# Tuning an antibody against a phage head-to-tail stopper

The target is a head-to-tail stopper protein from the Caudoviricetes, the tailed phages, or possibly one domain of it.

Target sequence: MKQPTMYQHVKLDPAAAAEVGKANLAAEVWTVEFIRPTKQDVVLVNTADAREGKGHMRRLERVPFSALIPAE

The site spans several strands, nearby loops and a short helical stretch, mixing aromatic, aliphatic and charged side chains. The binder is an antibody Fv, numbered sequentially along each chain. Its residues are marked VH or VL; all others are the target's.

Starting design: VH: EVQLVESGGGLIQPGGSLRLSCAASGLDLRIYYISWVRQAPGKGLEWVSVLKLAGRTLYAGSVKGRFTISRDNSKNTLYLQMNSLRAEDTAVYYCARDAQTENGAVWGQGTTVTVSS VL: DIQMTQSPSSLSASVGDRVTITCRASQSDDYTFNWYQQKPGKAPKLLIYADITLQSGVPSRFSGSGSGTDFTLTISSLQPEDFATYYCQQIDPRQAGTFGPGTKVDIK

The two are predicted to dock like this:
Amino acid sequence: MKQPTMYQHVKLDPAAAAEVGKANLAAEVWTVEFIRPTKQDVVLVNTADAREGKGHMRRLERVPFSALIPAE
Amino acid sequence: EVQLVESGGGLIQPGGSLRLSCAASGLDLRIYYISWVRQAPGKGLEWVSVLKLAGRTLYAGSVKGRFTISRDNSKNTLYLQMNSLRAEDTAVYYCARDAQTENGAVWGQGTTVTVSS
Amino acid sequence: DIQMTQSPSSLSASVGDRVTITCRASQSDDYTFNWYQQKPGKAPKLLIYADITLQSGVPSRFSGSGSGTDFTLTISSLQPEDFATYYCQQIDPRQAGTFGPGTKVDIK
């Protein structure tokens, strides 16, 4: 993904997720919560966890732009 | 157009309580992170609190336990409930949307809180 | 707790001068920096966000640079309307933001 935006809904590219042993996360939808353009990475929070409003929210930190695809 | 308008400031005695409002138009407070930032007379900017996705909140140490940030979705309005007010809470209070959005940062004009005997 | 300093605390400069303002934070990991301009009686105006990104509508004479704990706002050719106080802000990925103490720029 060239330039993600704040609050955008994204998925992990399936190959990128599999490469780091996170293939189970490839179907999940994530929300962009923080962007570092100079590092070209983001922080993601799990969109379903965020909608529930409680408990621990799954977070992925330092996710490169290249691992992101738009959610449908 | 996106606008944030603060209200509810005034003069209050130490130990008192006050609720500030931030009315939003042109944006949906459910999906944007909105902060309170304050500025004491003649002083710099101080971050106070943020309301995040899913109702998650974060506070500056100086206000934690005394201030509560919340939102009323039906009115598209953010609130800051301020309890146990102290003289050092005297400031202009701004609400602000963060900078990393499509339309950039949005700041209100501010509302003034004075805590004095 | 993040400690922020700005240097200088104030300066006077002439129209056309190159002005630099430095912000230093006590921690650097995972954070980004914003720069704000504030004129008396007005709300702050965002100039630079995410370290180096110029906010829409901000003149190109403003630029951000730096890395780690040290970040710099540069005004390449100072204009009369740039008389203001400038604040840096460090943004935590969890959205806590710490402001620097500010730098007052007076036009000579």

All structures and binding changes here are computational predictions, not measurements. Each variant is compared with the baseline, the best design so far.

## VH I31D + VH L53F + VL P93I

What do aspartate in CDR-H1, phenylalanine in CDR-H2 and isoleucine in CDR-L3 do together?

Result: They are predicted to strengthen binding. VH Ile31 only grazes Tyr7, whereas aspartate forms a salt bridge with Arg51. VH Leu53 rests against Thr31, while the larger ring also reaches Tyr7, Val45, Ala50 and Met57. VL Ile93 keeps proline's contact with Phe34 and adds Val43. Charge pairing and fuller hydrophobic packing may both contribute. This variant becomes the baseline.

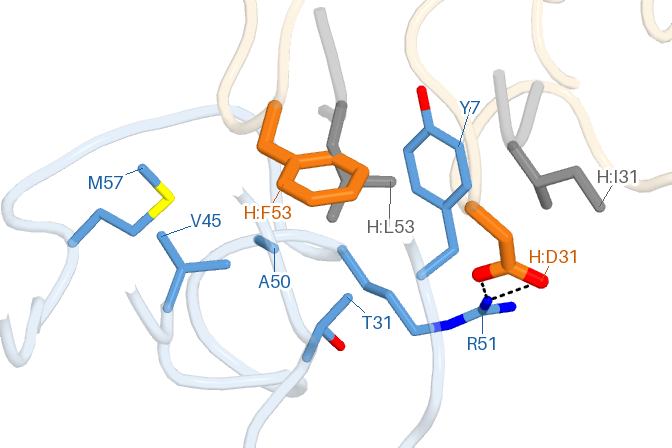
VH L53F and VH I31D, old side chains gray and new ones orange, with target Tyr7, Thr31, Val45, Ala50, Arg51 and Met57 in blue. Dashes in these pictures mark polar contacts in a single prediction; the text follows the consensus of the predictions, so the two can differ.

## VH Y33H

How does histidine compare with tyrosine in CDR-H1?

Result: The change is predicted to strengthen binding. Both residues hydrogen-bond to Tyr7 through their backbone. Tyrosine also packs against and hydrogen-bonds to Glu33; histidine instead bonds to the Glu33 backbone and lies against Tyr7. The smaller ring may fit more comfortably beside this strand, and it is kept.

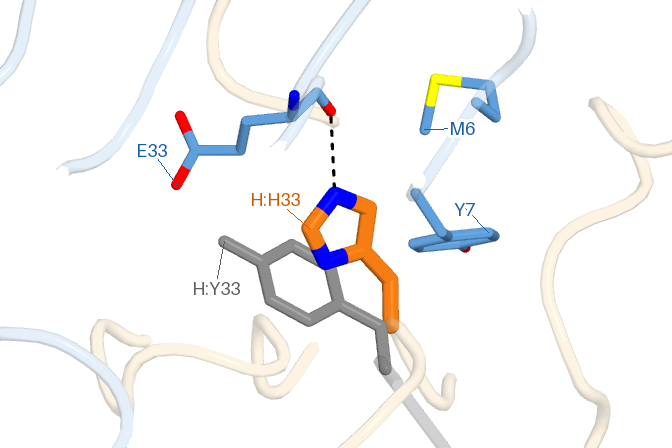
VH Y33H with target Met6, Tyr7 and Glu33.

## VH Y32M + VH Q100M + VL I93F

What if methionines enter CDR-H1 and CDR-H3, and phenylalanine enters CDR-L3?

Result: This is predicted to weaken binding. VH Met32 still meets Tyr7, and VH Met100 retains Met6, adding a backbone hydrogen bond there while trading Phe34 for Ile35. VL Phe93 keeps Phe34 but loses Val43, perhaps because a rigid ring fits less well than a branched chain. The baseline stands.

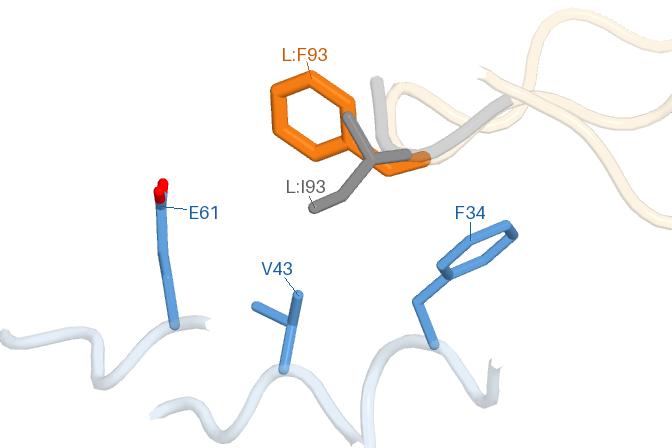
VL I93F with target Phe34, Val43 and Glu61.

## VH D31Y + VL A50G + VL D92E

How do tyrosine in CDR-H1, glycine in CDR-L2 and glutamate in CDR-L3 fare?

Result: Binding is predicted to weaken. VH Tyr31 gives up the Arg51 salt bridge for a glancing contact with Tyr7. VL Gly50 lacks the methyl group that rests on Pro37, and either acid at VL 92 merely brushes Phe34. Either lost interaction could explain the decline, and the variant is dropped.

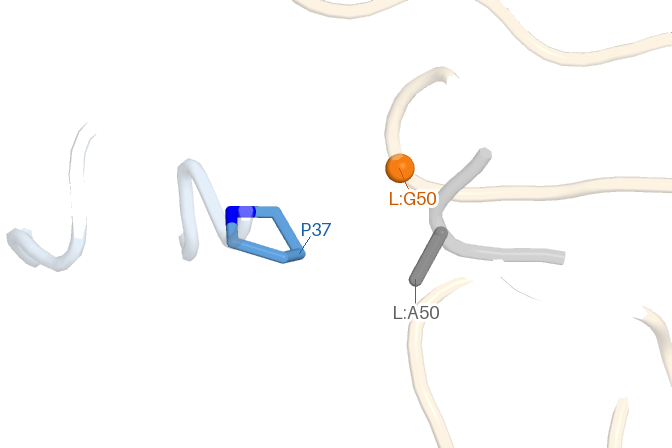
VL A50G with target Pro37.

## VL D30P

What happens when proline replaces this CDR-L1 aspartate?

Result: Proline is predicted to weaken binding. VL Asp30 forms salt bridges with Arg36 and Arg62, while proline makes no lasting target contact. VL Gln95 gains packing against Phe34, apparently too little to compensate. The missing charge is the likely cause, though proline also constrains the backbone. Aspartate stays.

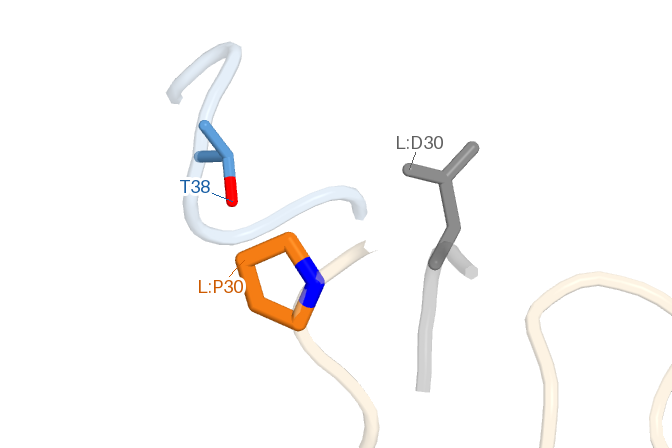
VL D30P with target Thr38, the old binder overlaid on the new pose.

## VH R30S + VH R56T

What comes of exchanging arginines in CDR-H1 and CDR-H2 for small polar residues?

Result: Predicted binding is about the same. VH Ser30 removes a positive charge near Arg51 but makes no stable contact. VH Thr56 skims Arg59, where arginine skims Met57, and VH Lys52 gains packing against Glu33. Neither arginine seems essential here, and the baseline is retained.

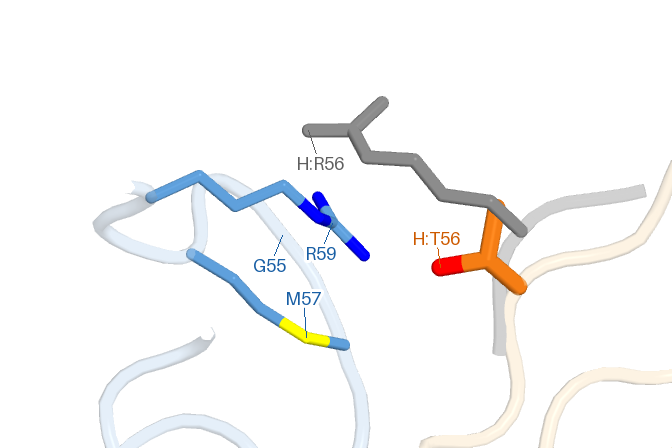
VH R56T with target Gly55, Met57 and Arg59.

## VH F53M + VL D30G

How does the design respond to methionine in CDR-H2 and glycine in CDR-L1?

Result: The pair is predicted to weaken binding. VH Met53 preserves most of the ring's contacts but misses Ala50. VL Gly30 loses the bridges to Arg36 and Arg62, and VL Ala50 no longer packs against Pro37. As with proline, the lost acid probably matters. Neither change is kept.

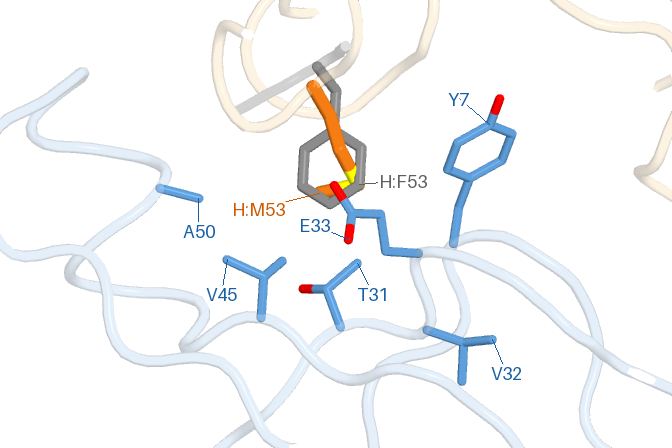
VH F53M with target Tyr7, Thr31, Glu33, Val45 and Ala50.

## VH Y32I + VH D98Y + VL T32I

What about isoleucines in CDR-H1 and CDR-L1, with tyrosine in CDR-H3?

Result: Binding is predicted to stay roughly level. VH Ile32 and VL Ile32 maintain packing against Tyr7 and Arg36, respectively, suggesting some tolerance at both positions. VH Tyr98 loses aspartate's faint contacts with Met6 and Tyr7, and VL Ile93 slips off Phe34. The baseline remains.

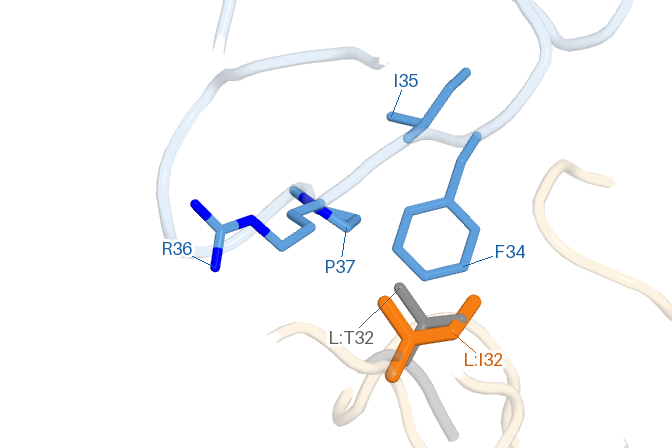
VL T32I with target Phe34, Ile35, Arg36 and Pro37.

## VH A54S + VH T101D + VL Q95Y

What follows from serine in CDR-H2, aspartate in CDR-H3 and tyrosine in CDR-L3?

Result: Together they are predicted to strengthen binding. VL Tyr95 exchanges glutamine's hydrogen bond to the Glu33 backbone for packing against Met6 and Phe34, plausible partners for a ring. VH Ser54 keeps Ala50 and Met57, while VH Asp101 loses threonine's Tyr7 contact. Nearby, VH Lys52 settles against Glu33 and VH Arg56 bonds to the Gly55 backbone. The contributions cannot be separated, and all three changes carry forward.

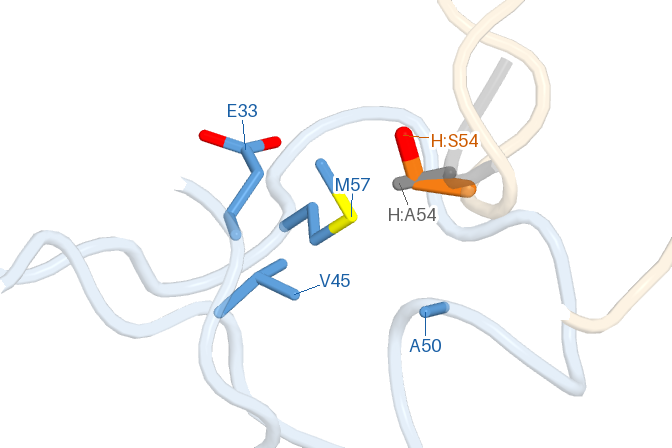
VH A54S with target Glu33, Val45, Ala50 and Met57.

## VH F53L + VL D51E + VL Y95W

What if leucine returns to CDR-H2, alongside glutamate in CDR-L2 and tryptophan in CDR-L3?

Result: The variant is predicted to weaken binding greatly. VH Leu53 loses Glu33 and Ala50, and VL Glu51 forfeits the hydrogen bond and packing with Thr38. VL Trp95 retains Met6 and Phe34, but VH His33 loses its backbone bond to Tyr7. Losses across both chains probably add up, and the baseline holds.

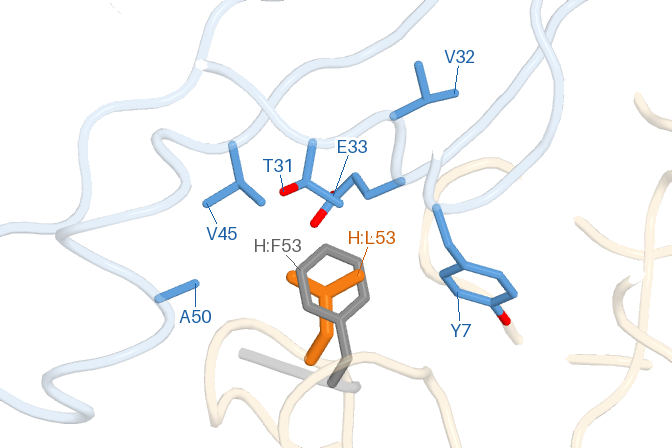
VH F53L with target Tyr7, Thr31, Glu33, Val45 and Ala50.

## VH S54A + VL D30W + VL I93T

How do alanine in CDR-H2, tryptophan in CDR-L1 and threonine in CDR-L3 combine?

Result: Binding is predicted to weaken sharply. No reliable pose emerges, so the new contacts are unknown. Earlier baselines accommodate VH Ala54, so suspicion falls on removing the VL Asp30 salt bridges and the VL Ile93 packing against Phe34, Val43 and Glu61. The variant is discarded.

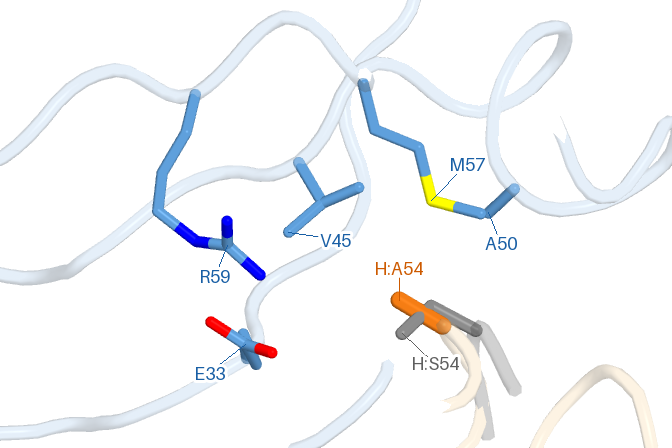
VH S54A with target Glu33, Val45, Ala50, Met57 and Arg59.

## VH S54L + VL D30E

What do longer side chains do in CDR-H2 and CDR-L1?

Result: They are predicted to weaken binding severely. Again the binder cannot be placed with confidence. Leucine may crowd the space VH Ser54 occupies beside Ala50 and Met57, or glutamate may hold its charge out of position for Arg36 and Arg62. Neither is adopted.

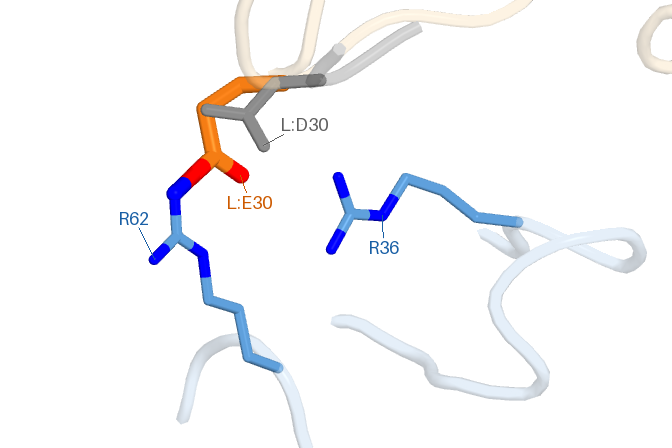
VL D30E with target Arg36 and Arg62.

## VH F53L + VL T32K + VL A50V

How does leucine in CDR-H2 fare with lysine in CDR-L1 and valine in CDR-L2?

Result: This combination is predicted to weaken binding greatly. The pose shifts: VH Leu53 again loses Glu33 and Ala50, VL Lys32 leaves Arg36, and VL Val50 leaves Pro37. VH Lys52 also loses its Glu33 salt bridge, while VH Asp28 and VH Arg30 gain contacts with Arg51. The new lysine may be repelled by Arg36, and valine may be too bulky. The baseline stands.

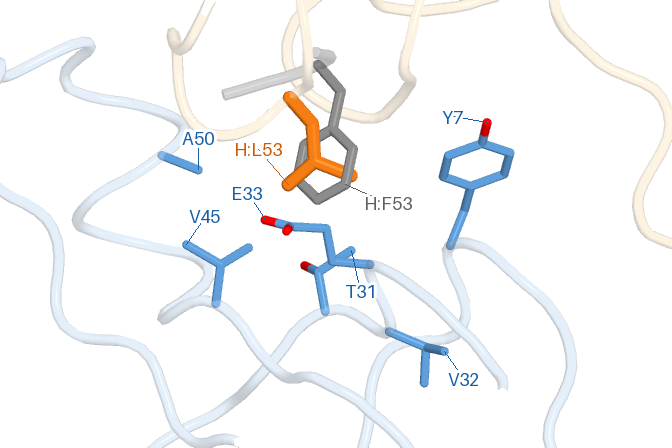
VH F53L with target Tyr7, Thr31, Glu33, Val45 and Ala50.

## VH Y32H + VL Y31S + VL T53S

What is the effect of smaller side chains in CDR-H1, CDR-L1 and CDR-L2?

Result: They are predicted to strengthen binding. Their own contacts do not explain it: VH His32 still lies against Tyr7, VL Ser31 still grazes Phe34 and Arg36, and VL Ser53 remains unengaged. The benefit may be indirect, since VH Gln100 gains Phe34 packing and a bond to the Ile35 backbone, and VH Asp101 bonds to the Met6 backbone, although VL Ile93 loses Phe34. This becomes the baseline.

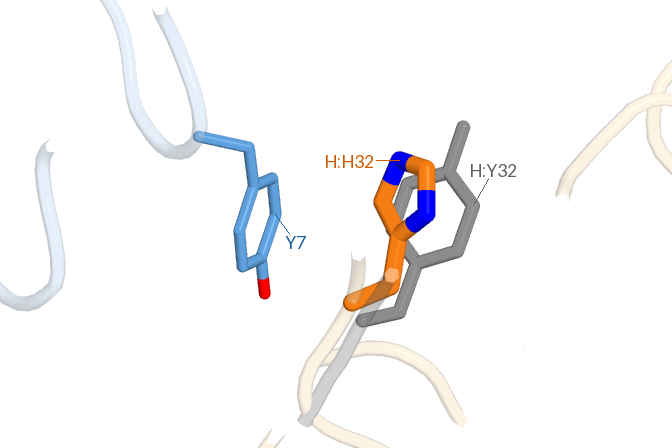
VH Y32H with target Tyr7.

## VH D28T + VH D98F

What happens when aspartates in CDR-H1 and CDR-H3 become uncharged residues?

Result: Binding is predicted to strengthen. Neither position holds a target contact before or after, so the cause is unclear. VH Arg30 gains a hydrogen bond to the Arg51 backbone, possibly through a change in loop shape. Both changes are kept.

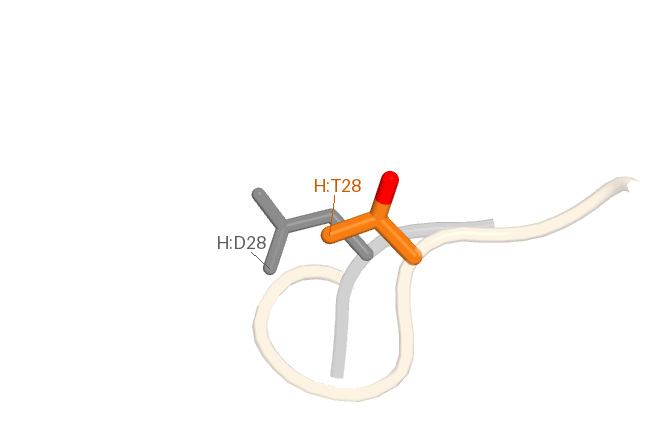
VH D28T, with no target residue near enough to draw.

## Which design comes out best?

The last variant is the overall best, with a confidently modelled interface and far stronger predicted binding than the start. It carries D28T + I31D + Y32H + Y33H + L53F + A54S + D98F + T101D in VH, and Y31S + T53S + P93I + Q95Y in VL.

Final design: VH: EVQLVESGGGLIQPGGSLRLSCAASGLTLRDHHISWVRQAPGKGLEWVSVLKFSGRTLYAGSVKGRFTISRDNSKNTLYLQMNSLRAEDTAVYYCARFAQDENGAVWGQGTTVTVSS VL: DIQMTQSPSSLSASVGDRVTITCRASQSDDSTFNWYQQKPGKAPKLLIYADISLQSGVPSRFSGSGSGTDFTLTISSLQPEDFATYYCQQIDIRYAGTFGPGTKVDIK

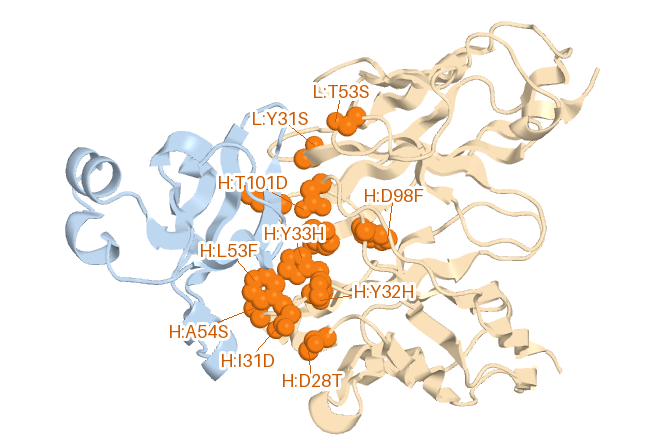
The final complex, target pale blue and binder pale orange, with side chains that differ from the start as orange spheres.

## What does this target want from a binder?

The predictions favor hydrophobic packing supported by well-placed polar groups. The clearest evidence, from single changes, supports histidine at VH 33, beside Tyr7 and the Glu33 backbone, and aspartate at VL 30, facing Arg36 and Arg62.

Combined changes suggest phenylalanine at VH 53 to cover Tyr7, Thr31, Glu33, Val45 and Ala50, isoleucine at VL 93 against Val43, and tyrosine at VL 95 against Met6 and Phe34. Polar VH Gln100 and VH Asp101 bond to the target backbone, and VL Asp51 to Thr38.

The predictions argue against removing the VL 30 charge and, less certainly, against losing the VH 53 ring, lengthening the acids at VL 30 and VL 51, putting bulky residues at VH 54 or VL 50, or placing a positive charge beside Arg36.